How does a small protein hold on to a helical surface that mixes greasy and charged chemistry? The site on this target, a CHP1784-containing protein from Cyanophyceae, offers glycines and alanines with little side chain to grip, several leucines, and a scattering of arginine, lysine and glutamate. A binder has to fit the nonpolar parts while accommodating the charges beside them.

Target sequence: MPLISRQEIEKMFSLSDLRETKVYQEALEEGIEKGIEQGIEQGRQEGELAAKIASIPRLVALGLTIEQIAQALELDIEQVSNIVESNK

The starting design is a 67-residue minibinder that meets the site with a helix and two strands: DKKRVIKLFITEKDGKLFVIMEFYDKNGNLEGVVTFDVEYKNEDQREVIYETIIDIAQKLQKVLNED

Here is the predicted structure of the unmutated complex.
Amino acid sequence: MPLISRQEIEKMFSLSDLRETKVYQEALEEGIEKGIEQGIEQGRQEGELAAKIASIPRLVALGLTIEQIAQALELDIEQVSNIVESNK
Amino acid sequence: DKKRVIKLFITEKDGKLFVIMEFYDKNGNLEGVVTFDVEYKNEDQREVIYETIIDIAQKLQKVLNED
């Protein structure tokens, strides 16, 4: 038999579980915070690209060349060409 | 007077930004108009889209004046 009663053993396990629970909660909170930060950044990048994509068919219709559009929007000529093809 | 100018107008309604770009030649005559809209999901995205549209207009103006 240990020197410690059942009630003391249960208190010891409770204190140990509390520390492990706190470590788990801190790790979970960090993971949630990182996921939120990544989602916000991806949303911003999607917004930037959406603005460029929306403009491209109209700029082509105005008579700008794919090269002029690619230069101004900071996209590769292939990216602009693919977007133009996709909107047909 | 000696540069091609793009005038930019942006309005906001119902989760969309509505964009008008007016293209002027070196004599100040209107050459053409481009219009489009962009949906945004939240305030952070709206701000990025707004800034991107301004940047697009500025860079287009620069490219058109490189000749």

Nothing here is measured; every structure and every effect on binding is a prediction. Each trial makes substitutions in the running best, initially the starting design, and is compared with it.

Problem: In trial 1, binder F36 on the third strand lies against target A54 and S55, and T52 in the helix meets target E48, A51 and K52. Does F36→S/T52→I confer improved recognition of the target?

Solution: No, predicted recognition worsens greatly. The variant has no reliable docking position. Serine probably leaves a gap where the ring sat, though the bulkier isoleucine could also be responsible.

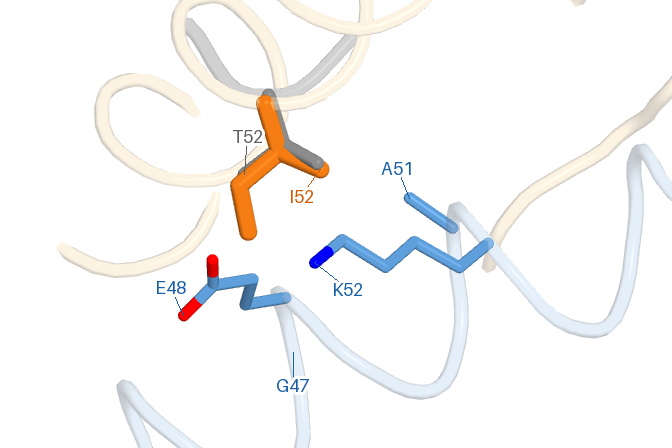
T52→I laid onto the earlier pose near target E48, A51 and K52, with the old side chain gray, the new one orange and target residues blue. Throughout, dashed lines are the polar contacts of just the one model drawn; the text counts only contacts that most of the models share.

Problem: Binder V63, late in the helix, nestles against target Q68, Q71 and A72. Would you expect V63→A, trial 2, to destabilise the complex?

Solution: Yes, the modelled complex is strongly destabilised, and the binder cannot be placed with confidence. Alanine lacks valine's two methyl branches, which suggests that this spot needs filling.

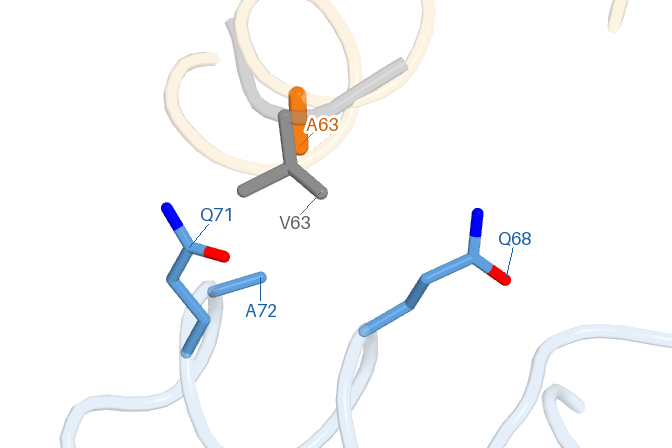
V63→A beside target Q68, Q71 and A72.

Problem: Binder V38, on the third strand, covers target A50 and A51, while V63 sits by target Q68, Q71 and A72. In trial 3, does V38→L/V63→Y help or hurt?

Solution: It hurts predicted binding badly, leaving the arrangement of the chains uncertain. Both side chains grow where the target offers alanines to lie close against, so either may hold the surfaces apart.

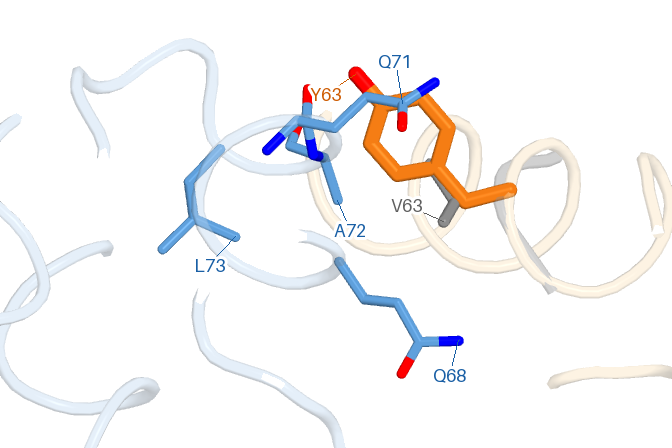
V63→Y laid onto the earlier pose near target Q68, Q71, A72 and L73.

Problem: Trial 4 changes binder V38, over target A50 and A51, and E66, a loop residue hydrogen-bonded to target Q71. Is V38→M/E66→Q expected to keep, gain or lose binding?

Solution: It is expected to lose a great deal. Methionine retains both alanines and reaches target A54, and glutamine keeps the hydrogen bond, but binder D44 loses its salt bridge to target R44. The longer methionine may shift the binder, although these contacts do not clearly explain so large a loss.

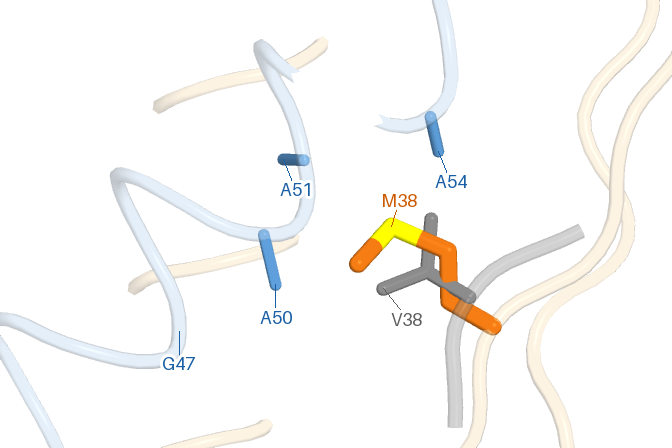
V38→M near target G47, A50, A51 and A54.

Problem: Binder D44, early in the helix, forms a salt bridge with target R44. Does D44→F, trial 5, reduce the binder's affinity?

Solution: No, predicted affinity stays about the same, and the running best is retained. The ring rests against target I40 and R44, so nonpolar contact plausibly makes up for the missing charge pair.

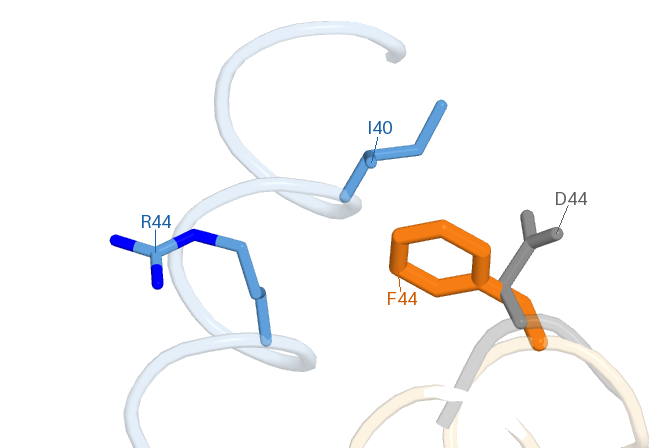
D44→F beside target I40 and R44.

Problem: In the binder's helix, K59 touches target A72 and E74 and forms a salt bridge with the latter, while L60 contacts target L59 and A72. Does K59→L/L60→V, trial 6, impair binding?

Solution: Yes, predicted binding is severely impaired, and no dependable complex emerges. Valine is shorter than leucine and less suited to a helix, so it may fall short of target L59. The other substitution removes a polar group beside a glutamate, and the two effects cannot be separated.

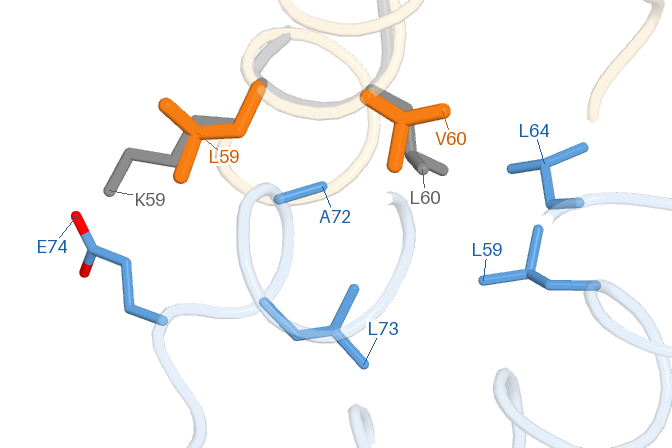
K59→L/L60→V laid onto the earlier pose near target L59, A72 and E74.

Problem: Binder F23, on the second strand, leans on target L62, and F36 covers target A54 and S55. Does F23→L/F36→E, trial 7, improve recognition?

Solution: No, computed recognition is far poorer, with no trustworthy placement. Glutamate would put a charge where a ring shields the target helix, a likely penalty, and leucine may cover target L62 less well.

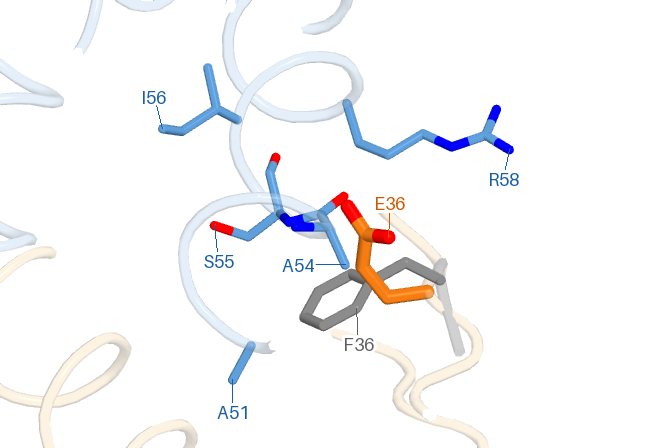
F36→E laid onto the earlier pose near target A54, S55 and R58.

Problem: Trial 8 returns to binder D44, the salt-bridge partner of target R44. Would you expect D44→R to destabilise the complex?

Solution: Yes, the complex is predicted to be less stable. The new arginine reaches target I40 but brings its positive charge close to target R44. Since uncharged phenylalanine is tolerated here, repulsion is a likelier cause than the lost salt bridge alone.

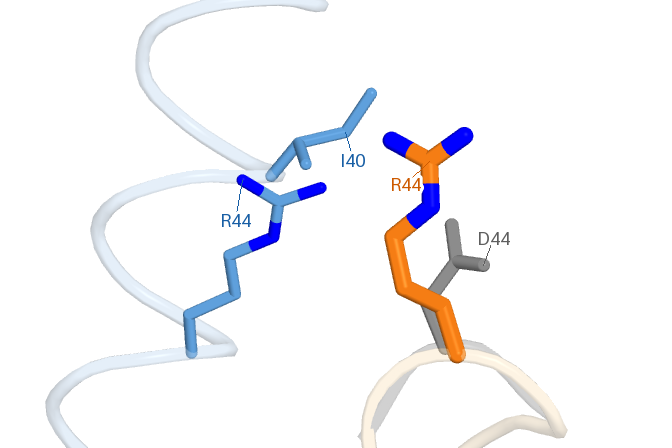
D44→R beside target I40 and R44.

Problem: Binder L64, in the helix, only grazes target L64 and Q68. In trial 9, does L64→A help or hurt?

Solution: It hurts heavily in the prediction, which yields no settled binding position. Such faint contacts do not explain the result. A longer side chain may support the binder's own structure or close off the edge of the interface.

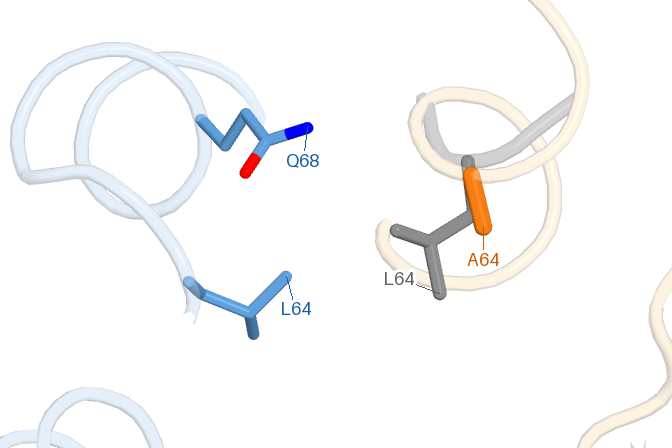
L64→A near target L64 and Q68.

Problem: Binder Q45, in the helix, hydrogen-bonds to the backbone of target G43 and lies against target G47. Is Q45→L, trial 10, expected to keep, gain or lose binding?

Solution: A large loss is expected, and the binder's position becomes uncertain. Glycines leave the target backbone accessible to glutamine's amide. Leucine cannot make that hydrogen bond, which probably accounts for the loss.

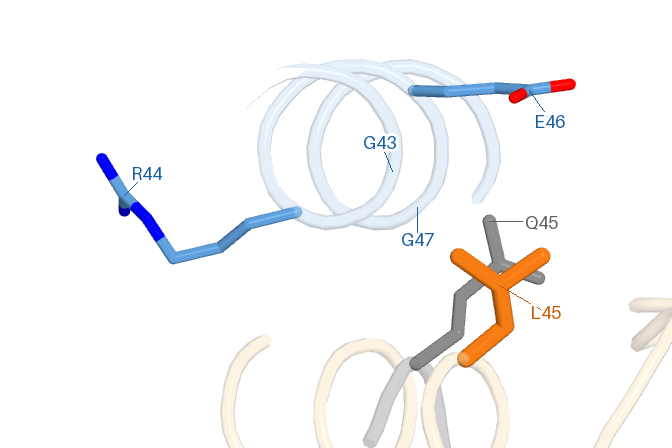
Q45→L near target G43, R44, E46 and G47.

Problem: Trial 11 alters binder F36, over target A54 and S55, and V48, a helix residue against target R44 and E48. Does F36→P/V48→N reduce affinity?

Solution: Yes, predicted affinity falls sharply, and no convincing complex forms. Proline removes the ring and may disrupt the strand's backbone hydrogen bonding, while asparagine makes a nonpolar contact polar. Either could be enough.

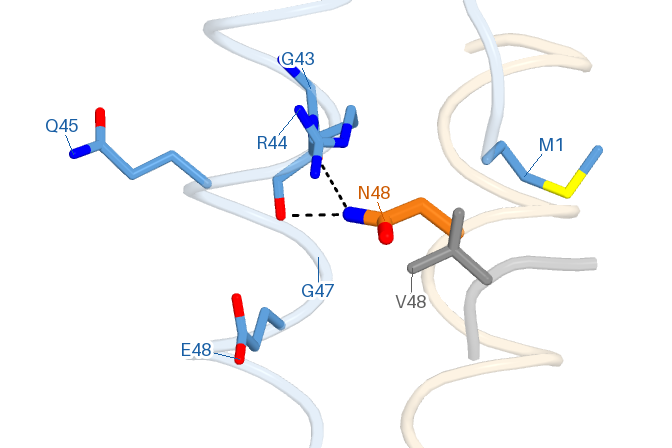
V48→N near target R44, G47 and E48.

Problem: Binder L64 lightly brushes target L64 and Q68, and binder E66 hydrogen-bonds to target Q71. Does L64→Q/E66→G, trial 12, impair binding?

Solution: No, predicted binding is left essentially intact, and the running best stands. Glutamine settles against target L64, while glycine makes no lasting contact. The hydrogen bond appears dispensable in this pairing, and given the alanine result, length may matter more than greasiness at binder position 64.

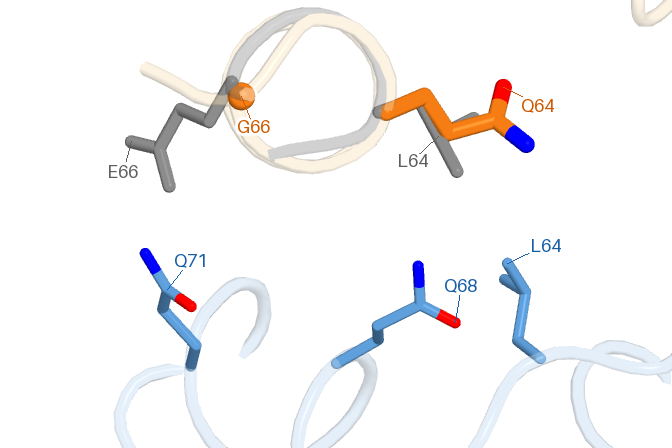
L64→Q/E66→G near target L64, Q68 and Q71.

Problem: Binder Q45 meets target G47 and the backbone of G43, and binder V48 meets target R44 and E48. Does Q45→N/V48→W, trial 13, improve recognition?

Solution: No, modelled recognition worsens greatly, with no secure docking position. Asparagine keeps the amide but may be too short to reach the backbone, and tryptophan may be too large for the space between the helices.

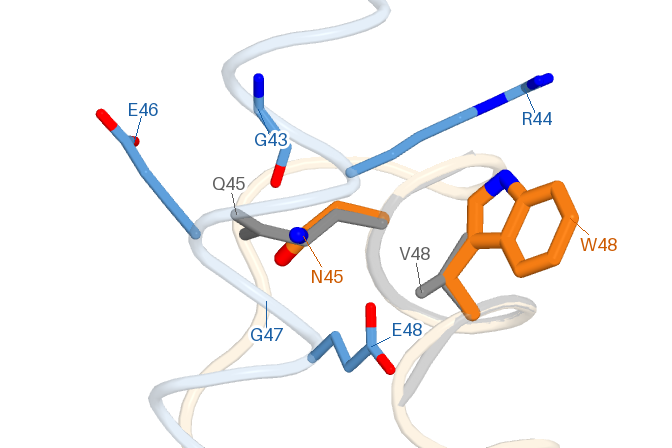
Q45→N/V48→W laid onto the earlier pose near target G43, R44, G47 and E48.

Problem: Binder D37, on the third strand, scarcely reaches target A54, and V48 rests on target R44 and E48. Would you expect D37→E/V48→F, trial 14, to destabilise the complex?

Solution: Yes, strong destabilisation is predicted. Glutamate remains marginal, and phenylalanine touches target R44 but not E48. Binder D44 also loses its salt bridge, and binder T52 loses contact with target A51 and K52. This pattern suggests that the ring wedges the helices apart, though it is not tested alone.

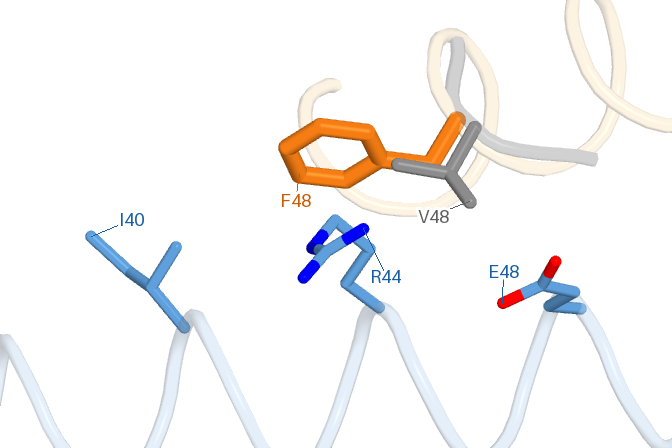
V48→F near target I40, R44 and E48.

Problem: Binder F23 rests its ring on target L62. In trial 15, does F23→Y help or hurt?

Solution: It hurts predicted binding severely, and the complex is no longer reliably defined. The only addition is a hydroxyl, which may be crowded or lack a hydrogen-bond partner in these nonpolar surroundings.

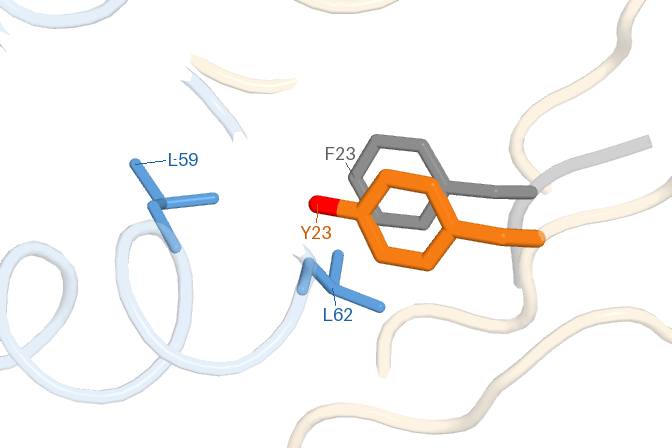
F23→Y beside target L59 and L62.

Problem: Binder V34, on the third strand, contacts target R58 and L62. Is V34→I, trial 16, expected to keep, gain or lose binding?

Solution: It is expected to gain, and the variant becomes the running best. Isoleucine keeps both contacts and also reaches target L59. Its extra carbon probably fills spare room by the leucines while preserving the branched shape that suits a strand.

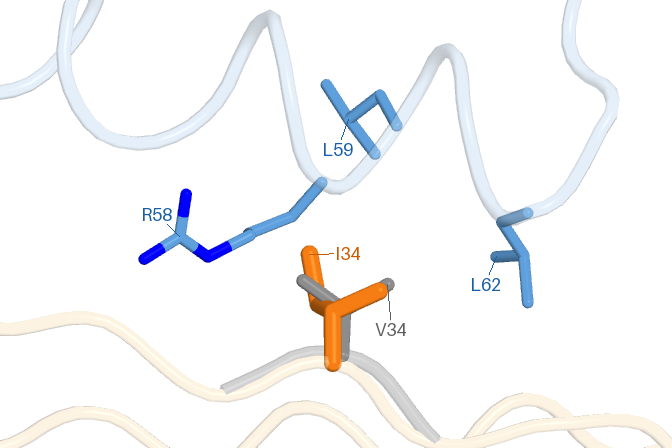
V34→I beside target R58, L59 and L62.

Problem: In the design carrying I34, binder V19 on the second strand has no persistent target contact, while K59 touches target A72 and forms a salt bridge with target E74. Does V19→A/K59→N, trial 17, reduce affinity?

Solution: No, it raises predicted affinity, and both substitutions are carried forward. Alanine likewise makes no steady contact. Asparagine gives up target E74 but stays against A72 and hydrogen-bonds to its backbone. Binder D55 is no longer near the like charge of target E74, and binder D44 trades target R44 for I40. The backbone bond and reduced repulsion may outweigh the lost salt bridges, but an indirect contribution from V19→A cannot be excluded.

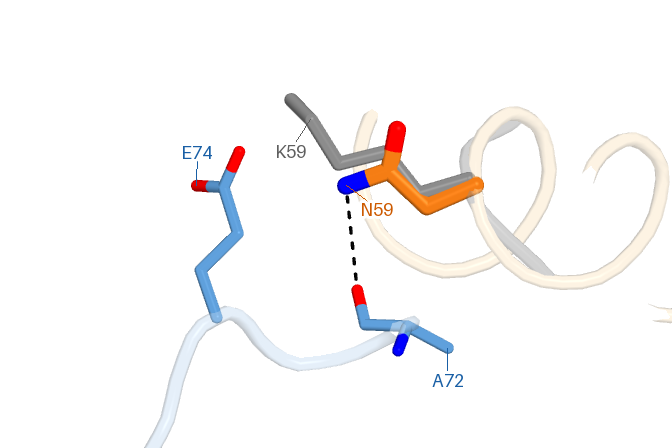
K59→N beside target A72 and E74.

The best design overall carries V19→A/V34→I/K59→N. Its interface is modelled with confidence, and it is predicted to bind far better than the starting design: DKKRVIKLFITEKDGKLFAIMEFYDKNGNLEGVITFDVEYKNEDQREVIYETIIDIAQNLQKVLNED

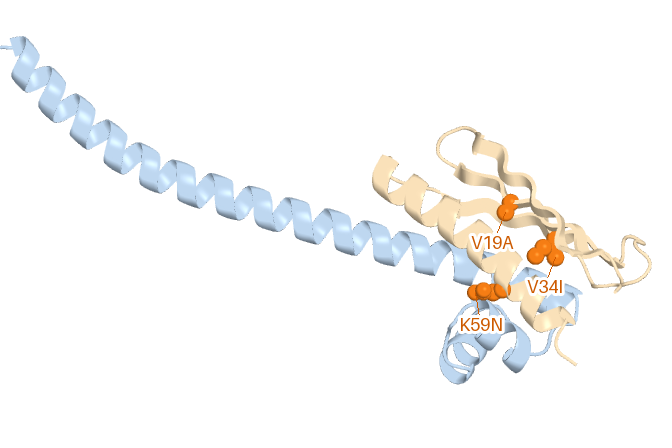
The whole final complex, with the target pale blue, the binder pale orange and the side chains that differ from the start as orange spheres.

What, then, does this target want from a binder? The predictions favor closely fitted nonpolar side chains: binder F23 and I34 against the target's L62 patch, V63 by target A72, and a side chain longer than alanine at binder position 64. They also favor keeping binder F36, V38, V48 and T52 along the target helix from R44 to S55, and L60 against target L59, although those positions are changed only in pairs.

Among polar contacts, the predictions favor reaching the target's backbone, with binder Q45 at G43 and, less certainly, N59 at A72. Binder T35 also keeps its backbone hydrogen bond with target R58, but is never varied. The starting salt bridges appear replaceable, as the best design has neither. The changes to avoid are a positive charge facing target R44, a hydroxyl on binder F23, a nonpolar replacement for binder Q45, trimming binder position 63 or 64 to alanine, and probably extra bulk at binder positions 38, 48 and 63.